The binder covers a surface formed largely by the last stretch of its target, a DUF4347 domain-containing protein from Lyngbya aestuarii. There a proline-rich loop leads into an isoleucine-bearing strand and a short helix, flanked by loops from earlier in the chain. The binder is a 71-residue miniprotein. All the structures and changes in affinity described here are computed, and none has been measured.

Target sequence: MNPTKTDILVVIDAQVEEAEKLFKGVVTQAKAIVIDPNKDGVEQITEAIKENSNISEIQIISHGSPGCLQLGNSELSLETLNRYANSLQTWSVSSLLLYGCNVAAGDAGVEFIEKLGKITGAKIAASANKIGYSALGGDWNLEVKTEEFEVSLALTLDAIANYKFTFPRPIEIRNEDIINLQES

Starting binder: QERISLDQMSEKELEKLFKFFLKKAKKGEDLGNIEELLFQVEQDEKMKYLFRKIFSKKDIEILEKAAEKAQ

Predicted complex (target, then binder):
């Protein structure tokens, strides 16, 4: 067995804007999945790893907030790490690249990536800033790392250049309140 | 529930949203995502400028105090 072979799994949460376009933009050398929004996202990643031998790096594209990634019908966050510890420990990957806005921001963000790294045994890269379209203040740099390692997004340059969104946590407003908001 | 992205809102829409939350804060109503909203405002120079242009220091303190309570 050769454990040093690198295979990349790109995970795209379905609630990210134009998720199918991003999926089609994944480089041919990488595997990609789009997370079913009606199922647990962490468990879907876990199953995908079981079905694909030699995955050594996971790249996650999802809506984010400090210490939180939105994945399917659940979240991977400071508050859910212990719930997912058994699943996370089975991943056996060398690195995790977290392409979610603000995931590494603040004390919560730093604590989250440190604990995730300890549970998975993986090197973690994330951002304390917006991810995505530069005109909306984003970029694709993962400047916060648990240790130094090379980071490279497995999307084509055209897919990156044509993507016009960012991934901050959406604000939830009741439908009743939307009407009041619009009338001012 | 409706999910909205602050990045895609016009200045007029953002002003309405900010005033909506201030009104609810003054009434003592549940503000839900107010901590996330304030965080995103602080991360965006355009939103930060608009927020501080629209609101007095007293209004901002009302929102920040409400955010501490909304935990």
């Amino acid at each position: 067995m050769n454990p040093t072979k690198t295979d990349i799994l790109v995970v795209i949460d379905a609630q990210v804007e134009e998720a199918e376009k991003l999926f089609k933009g994944v480089v041919t050398q990488a595997k990609a999945i789009v997370i079913d929004p009606n199922k647990d996202g962490v468990e879907q990643i876990t199953e995908a790893i079981k079905e694909n031998s030699n995955i050594s790096e996971i790249q996650i594209i999802s809506h984010g907030s400090p210490g939180c990634l939105q994945l399917g019908n659940s979240e991977l966050s400071l508050e859910t790490l212990n719930r997912y510890a058994n699943s996370l420990q089975t991943w056996s990957v060398s690195s995790l690249l977290l392409y979610g806005c603000n995931v590494a921001a603040g004390d919560a963000g730093v604590e989250f990536i440190e604990k995730l790294g300890k549970i998975t045994g993986a090197k973690i890269a994330a951002s304390a800033n917006k991810i995505g379209y530069s005109a909306l203040g984003g970029d694709w740099n993962l400047e916060v790392k648990t240790e130094e390692f090379e980071v490279s997004l497995a999307l084509t340059l055209d897919a990156i250049a044509n993507y016009k969104f960012t991934f901050p946590r959406p604000i939830e407003i009741r439908n009743e309140d939307i009407i009041n908001l619009q009338e001012s | 529930q409706e999910r909205i992205s602050l990045d895609q809102m016009s200045e007029k829409e953002l002003e309405k949203l900010f005033k909506f939350f201030l009104k609810k804060a003054k009434k003592g109503e549940d503000l839900g995502n107010i901590e996330e909203l304030l965080f995103q405002v602080e991360q965006d120079e355009k939103m930060k400028y608009l927020f501080r242009k629209i609101f007095s220091k007293k209004d901002i303190e009302i929102l920040e105090k409400a955010a501490e309570k909304a935990q």

In the starting model, the binder's first strand pairs with the target strand, with backbone hydrogen bonds from Glu2 to target Ile173 and from Ile4 to target Ile171. The binder's first helix lies against the short target helix, and its second reaches target Arg169, Pro66 and Asn102. Each round makes one or more swaps in the reference, the best design so far, and is compared with it.

The first round combines D7N, E36Q and Q40E. Binder Asp7 forms a salt bridge with target Lys130, hydrogen-bonds to Thr166 and touches Pro168. On the second helix, Glu36 rests against target Arg169 and Ile171, and Gln40 hydrogen-bonds to the Arg169 backbone. Predicted affinity falls sharply, and the variant cannot be placed reliably on the target. Neutral asparagine cannot keep the salt bridge, which may matter, but the three swaps cannot be judged separately.

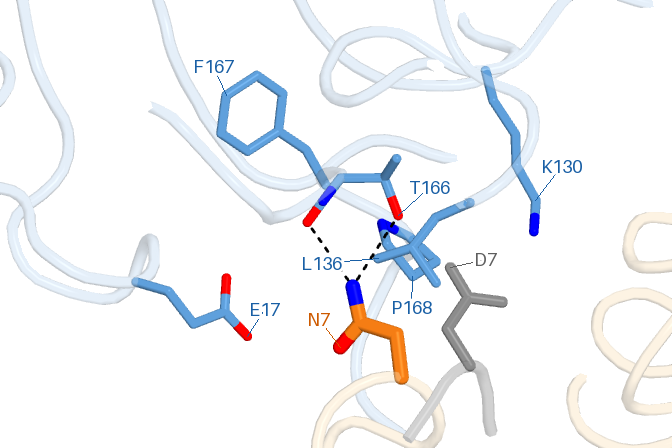
D7N near target Lys130, Thr166 and Pro168, with the old side chain in gray, the new one in orange and target residues in blue. In every panel, a dashed line is a polar contact in that particular model; the text goes by what most predictions agree on, which may be fewer bonds.

Next come E36D, L37S and F39I, all on the second helix. Beside Glu36, binder Leu37 grazes target Ile171, while Phe39 lies against target Pro66, Asn102 and Ala105. This variant is expected to be a much weaker binder, and its position is uncertain. Every swap shortens a side chain, so the helix may lose its reach to the target. Aspartate and serine also tend to destabilize helices.

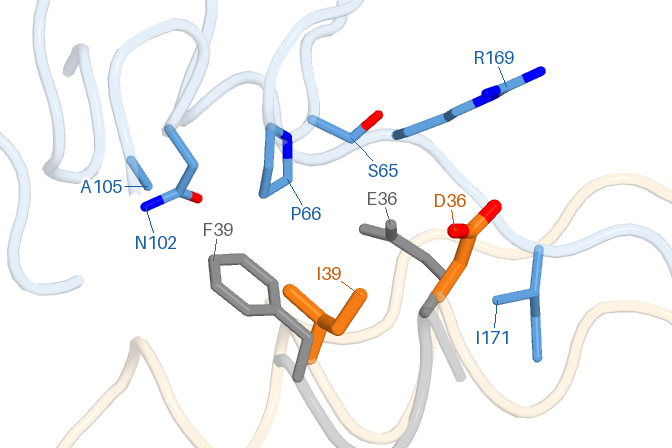
E36D and F39I with target Pro66, Asn102, Ala105, Arg169 and Ile171.

F20K changes a ring on the binder's first helix that contacts target Asp177 and Leu181. Predicted affinity falls, and no dependable pose emerges. Although lysine could in principle pair with the aspartate, covering the leucine with a broad nonpolar face is probably worth more.

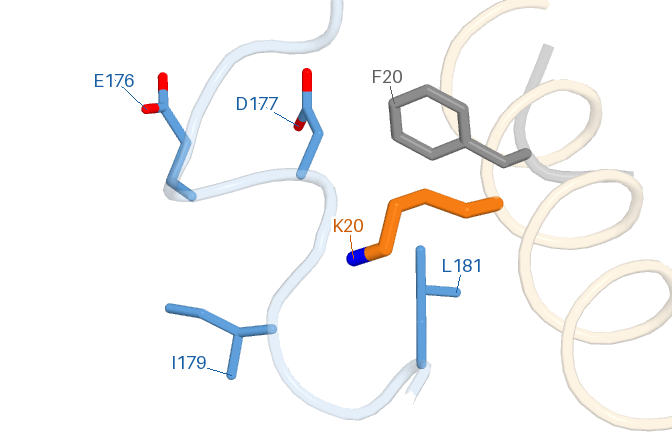
F20K beside target Asp177 and Leu181.

With Q43M, attention moves to a binder glutamine that only brushes target Asn102, Ala128 and Asn129. The predicted affinity is essentially unchanged, so the reference stays. Methionine skims Asn102 and Ala128 just as lightly, and seems to bury too little surface to make a difference.

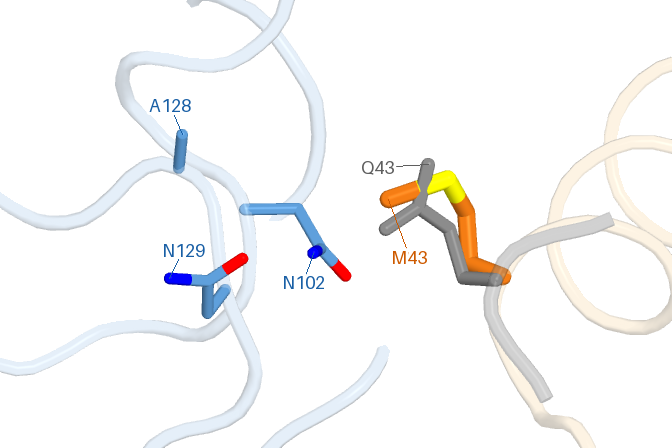
Q43M near target Asn102, Ala128 and Asn129.

I4T falls in the binder's paired strand, where Ile4 bonds to the backbone of target Ile171 and sets its side chain against Ile173. The result is expected to be a weaker binder, with no well-defined placement. Threonine suits strands and offers the same backbone groups, so the likely trouble is a smaller, more polar side chain on a hydrophobic patch.

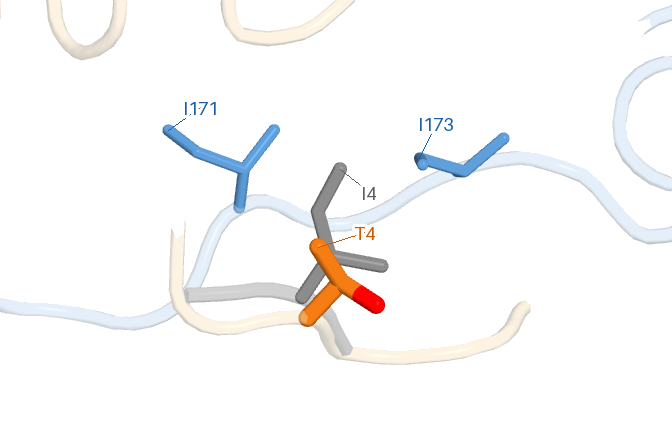
I4T with target Ile171 and Ile173.

The following round joins R3K, E36L and Q40N. Binder Arg3 hydrogen-bonds to target Gln70, touches Pro170 and forms a salt bridge with Glu172, while Glu36 and Gln40 meet the target around Arg169. Predicted affinity drops, and the model settles on no trustworthy arrangement. Lysine has fewer hydrogen-bond donors than arginine and asparagine is shorter than glutamine, but any of the three swaps could be responsible.

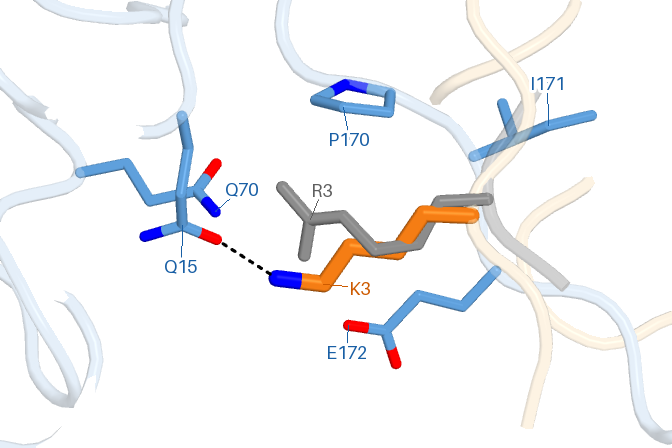
R3K near target Gln70, Pro170 and Glu172.

E36R, made alone, reverses the charge of the binder residue lying against target Arg169 and Ile171. Predicted affinity holds about level, and the swap is not kept. Arginine maintains both contacts despite the like charge of Arg169. Elsewhere, binder Phe21 reaches target Ile171, and binder Asp30 comes close to the similarly charged target Asp177. Since either charge is tolerated, position 36 probably works mainly through the nonpolar stem of its side chain.

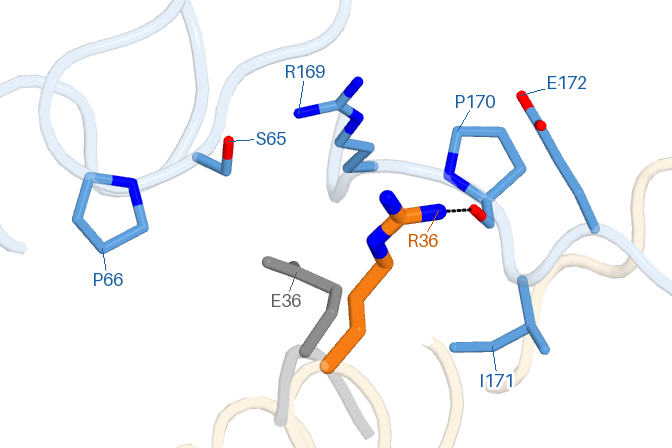
E36R against target Arg169 and Ile171.

I4T, D7Q and Q40E are then tried together. They replace the binder's contact with target Ile173, its salt bridge to Lys130 and the side chain bonded to the Arg169 backbone. A weaker binder is predicted, and its pose is unresolved. I4T is unfavorable by itself, so this round says little about the other two swaps.

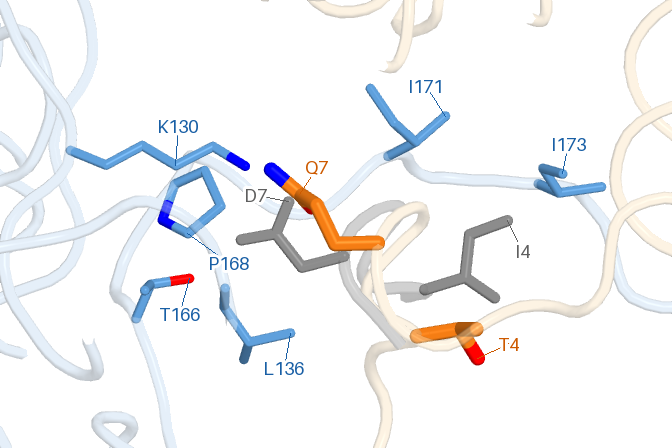
D7Q and I4T, overlaid on the reference pose, with target Lys130, Thr166, Ile171 and Ile173.

I4F returns to the strand isoleucine that pairs with target Ile171 and touches Ile173. Predicted affinity rises, and this variant becomes the reference. Phe4 keeps the backbone bond and the Ile173 contact while extending to Ile178 and Leu181 on the target helix. Binder Phe20 now meets Ile173 too, Gln1 touches target Glu172, and Lys16 hydrogen-bonds to the backbone of target Gln182. The larger ring apparently fills a hydrophobic space between strand and helix that isoleucine only partly occupies.

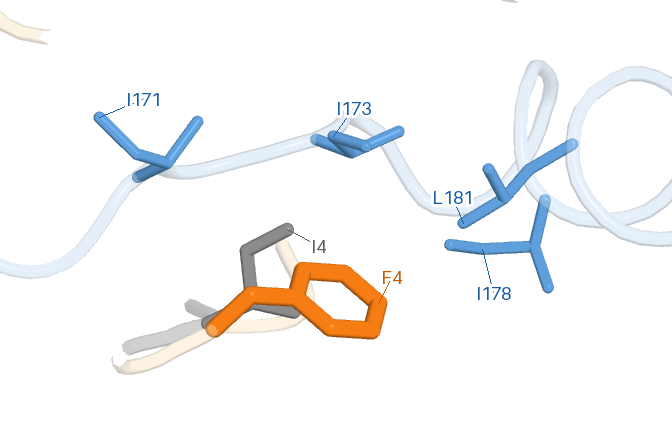
I4F among target Ile171, Ile173, Ile178 and Leu181.

S5V, E36W and E45P are made on this background. Binder Ser5 just grazes target Glu17, Glu36 lies against Arg169 and Ile171, and Glu45, in the third helix, has no lasting contact with the target. The combination is expected to be a stronger binder, and all three swaps carry forward. Val5 settles against target Pro168 and Pro170. Trp36 spreads across Ser65, Pro66, Asn102, Pro168, Arg169 and Ile171 and hydrogen-bonds to the Arg169 backbone, while Pro45 stays clear of the target. Binder Gln43 gains a contact with target Lys130, but Gln40 and Lys16 lose their bonds to the target backbone. Added nonpolar contact is a plausible explanation, though no single swap can take the credit.

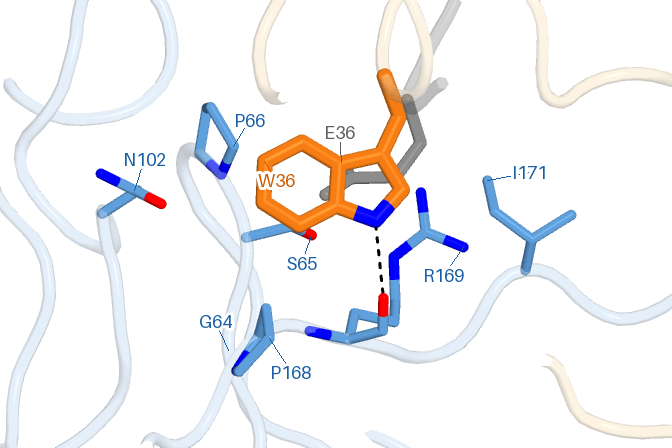
E36W with target Ser65, Pro66, Asn102, Pro168, Arg169 and Ile171.

The next round brings F4Y, D7Y and F39V. Binder Phe4 sits among target Ile171, Ile173 and Leu181, Asp7 engages Lys130, Leu136 and Thr166, and Phe39 covers Pro66, Asn102 and Ala105. Predicted affinity falls steeply, leaving no reliable model of the complex. A hydroxyl added to a hydrophobic site, a lost charge pair and a missing ring could each contribute.

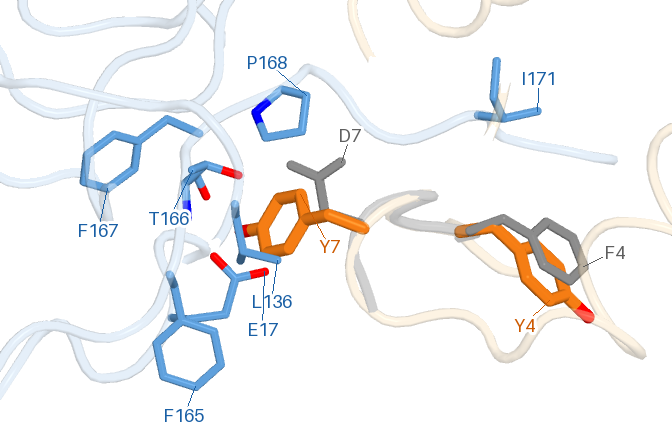
F4Y and D7Y, superimposed on the reference pose, with target Leu136, Thr166, Pro168 and Ile171.

W36M replaces the binder tryptophan that spans the target from Ser65 and Pro66 to Ile171 and bonds to the Arg169 backbone. The variant is expected to be a stronger binder and takes over as the reference. Met36 touches only Arg169 and Ile171. Binder Gln1 and Leu17 gain contacts with target Ile173 and Leu181, respectively, while binder Lys16 and Asn33 lose some. The contacts do not readily explain the gain. Perhaps flexible methionine covers the nonpolar spot without the crowding of a rigid ring; a longer list of neighbors need not mean a better fit.

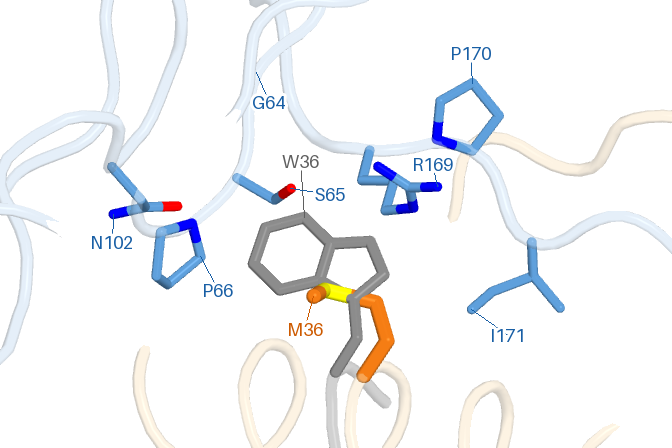
W36M with target Ser65, Pro66, Arg169 and Ile171.

F4E puts a carboxylate in place of the binder ring that contacts target Ile173, Ile178 and Leu181. A large loss of affinity is predicted, and the binder's position becomes uncertain. Burying a charge among these side chains would strip it of water without supplying a partner, a reading consistent with the threonine and phenylalanine results.

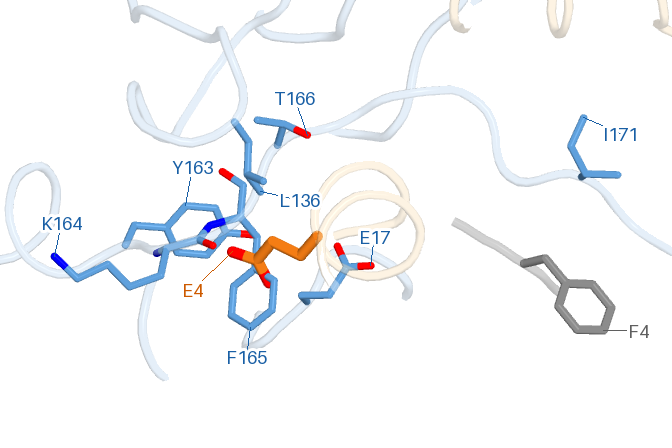
F4E, laid over the reference pose, with target Phe165, Thr166 and Ile171.

V5K alters the binder valine resting on target Pro168 and Pro170. Predicted affinity declines sharply. Lys5 keeps the Pro170 contact and forms a salt bridge with target Glu17, but it leaves Pro168. Binder Gln1 and Arg3 also lose contacts with target Ile173 and Gln15, although Asn33 and Gln43 gain others. An exposed salt bridge seems a poor exchange for a compact side chain fitted against both prolines.

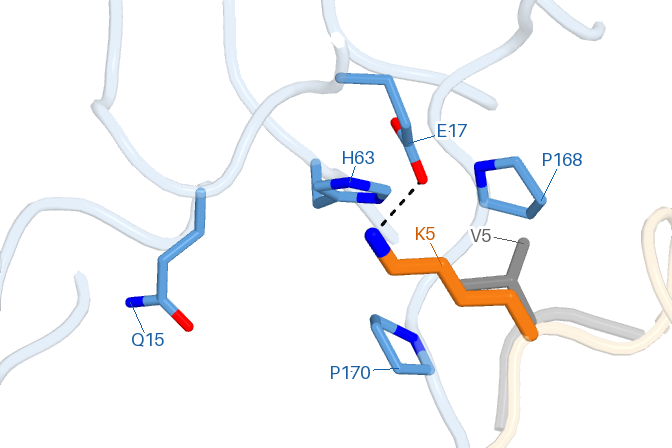
V5K near target Glu17, Pro168 and Pro170.

K16S, N33Y and Q43H make up another round. Binder Lys16 lightly touches target Leu181, Gln182 and Ser184, Asn33 hydrogen-bonds to the Glu172 backbone, and Gln43 leans on Lys130. The expectation is a far weaker binder. Tyr33 retains the hydrogen bond and lies along target Ile171 to Ile173, Ser16 only grazes Leu181, and His43 loses steady contact. Binder Arg3 trades its bond to target Gln15 for one to His63, and Gln1 loses its hold on Ile173 and Asn175. The tyrosine may disturb the neighboring strand pair, but its effect is not isolated.

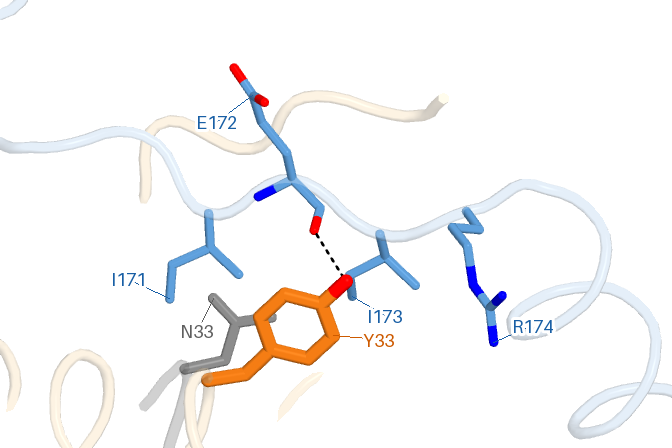
N33Y alongside target Ile171, Glu172 and Ile173.

Q1H changes the binder's first residue, which touches target Glu172 and Ile173 and hydrogen-bonds through its backbone to Asn175. Little changes in predicted affinity, and the reference is retained. Histidine preserves these interactions and adds a contact with Arg174. The backbone bond probably matters more than the side chain at this exposed end.

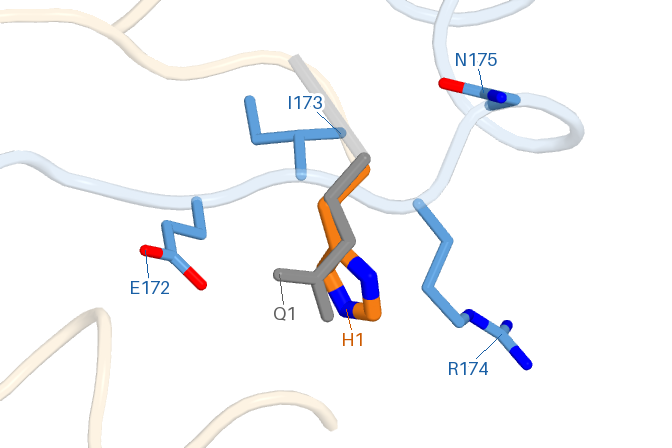
Q1H with target Glu172, Ile173, Arg174 and Asn175.

E2D, F21L and F39N each shorten a binder side chain. Glu2 pairs with the backbone of target Ile173 and touches Ile178, Phe21 covers Ile171 and Ile173, and Phe39 meets Pro66 and Asn102. Predicted affinity falls a long way. Asp2 keeps the glutamate's contacts, but neither Leu21 nor Asn39 stays in touch with the target. Binder Arg3 also loses its salt bridge to target Glu172, and Phe4 its contact with Leu181. Removing the two rings is the likeliest cause, and a new salt bridge from binder Asp44 to target Lys130 does not make up for the losses.

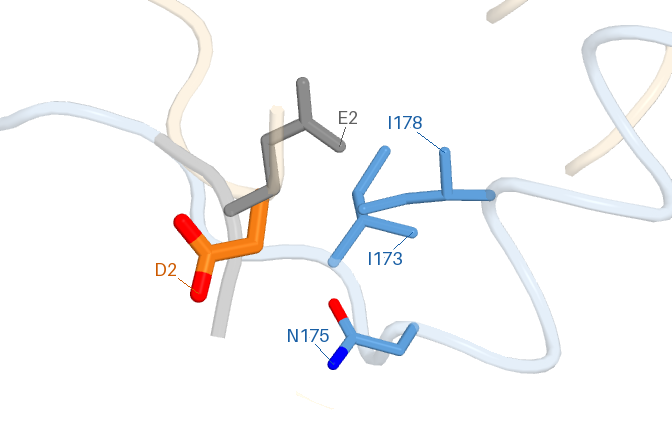
E2D beside target Ile173, Asn175 and Ile178.

The best design overall is the one produced by W36M, which differs from the start by I4F, S5V, E36M and E45P. It is expected to be a much stronger binder than the starting design, and its interface is modelled with confidence.

Final binder: QERFVLDQMSEKELEKLFKFFLKKAKKGEDLGNIEMLLFQVEQDPKMKYLFRKIFSKKDIEILEKAAEKAQ

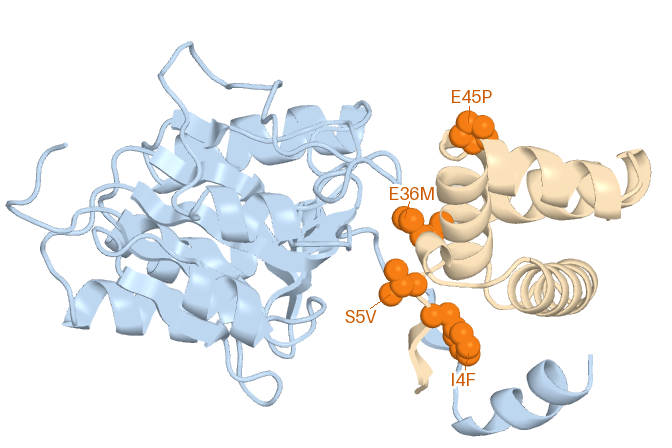
The whole final complex, with the target in pale blue, the binder in pale orange and side chains that differ from the start as orange spheres.

For this target, the predictions favor a binder strand paired with Ile171 and Ile173 and surrounded by well-fitted nonpolar side chains. The clearest preferences are phenylalanine at binder position 4, reaching target Ile173, Ile178 and Leu181, and phenylalanine at 20, against the target helix. Compact valine suits position 5, over the two target prolines, and methionine does better than tryptophan at 36, beside target Arg169 and Ile171. Binder Phe21 and Phe39 appear worth keeping, as do the polar links from Arg3 to target Glu172, Asp7 to Lys130 and Thr166, Asn33 to the Glu172 backbone and Gln40 to the Arg169 backbone, although these were changed only in combinations. Positions 1 and 43 each tolerate the single swap tried there. The predictions argue against polar or charged residues at 4, lysine at 5 or 20, and shrinking several interface side chains at once.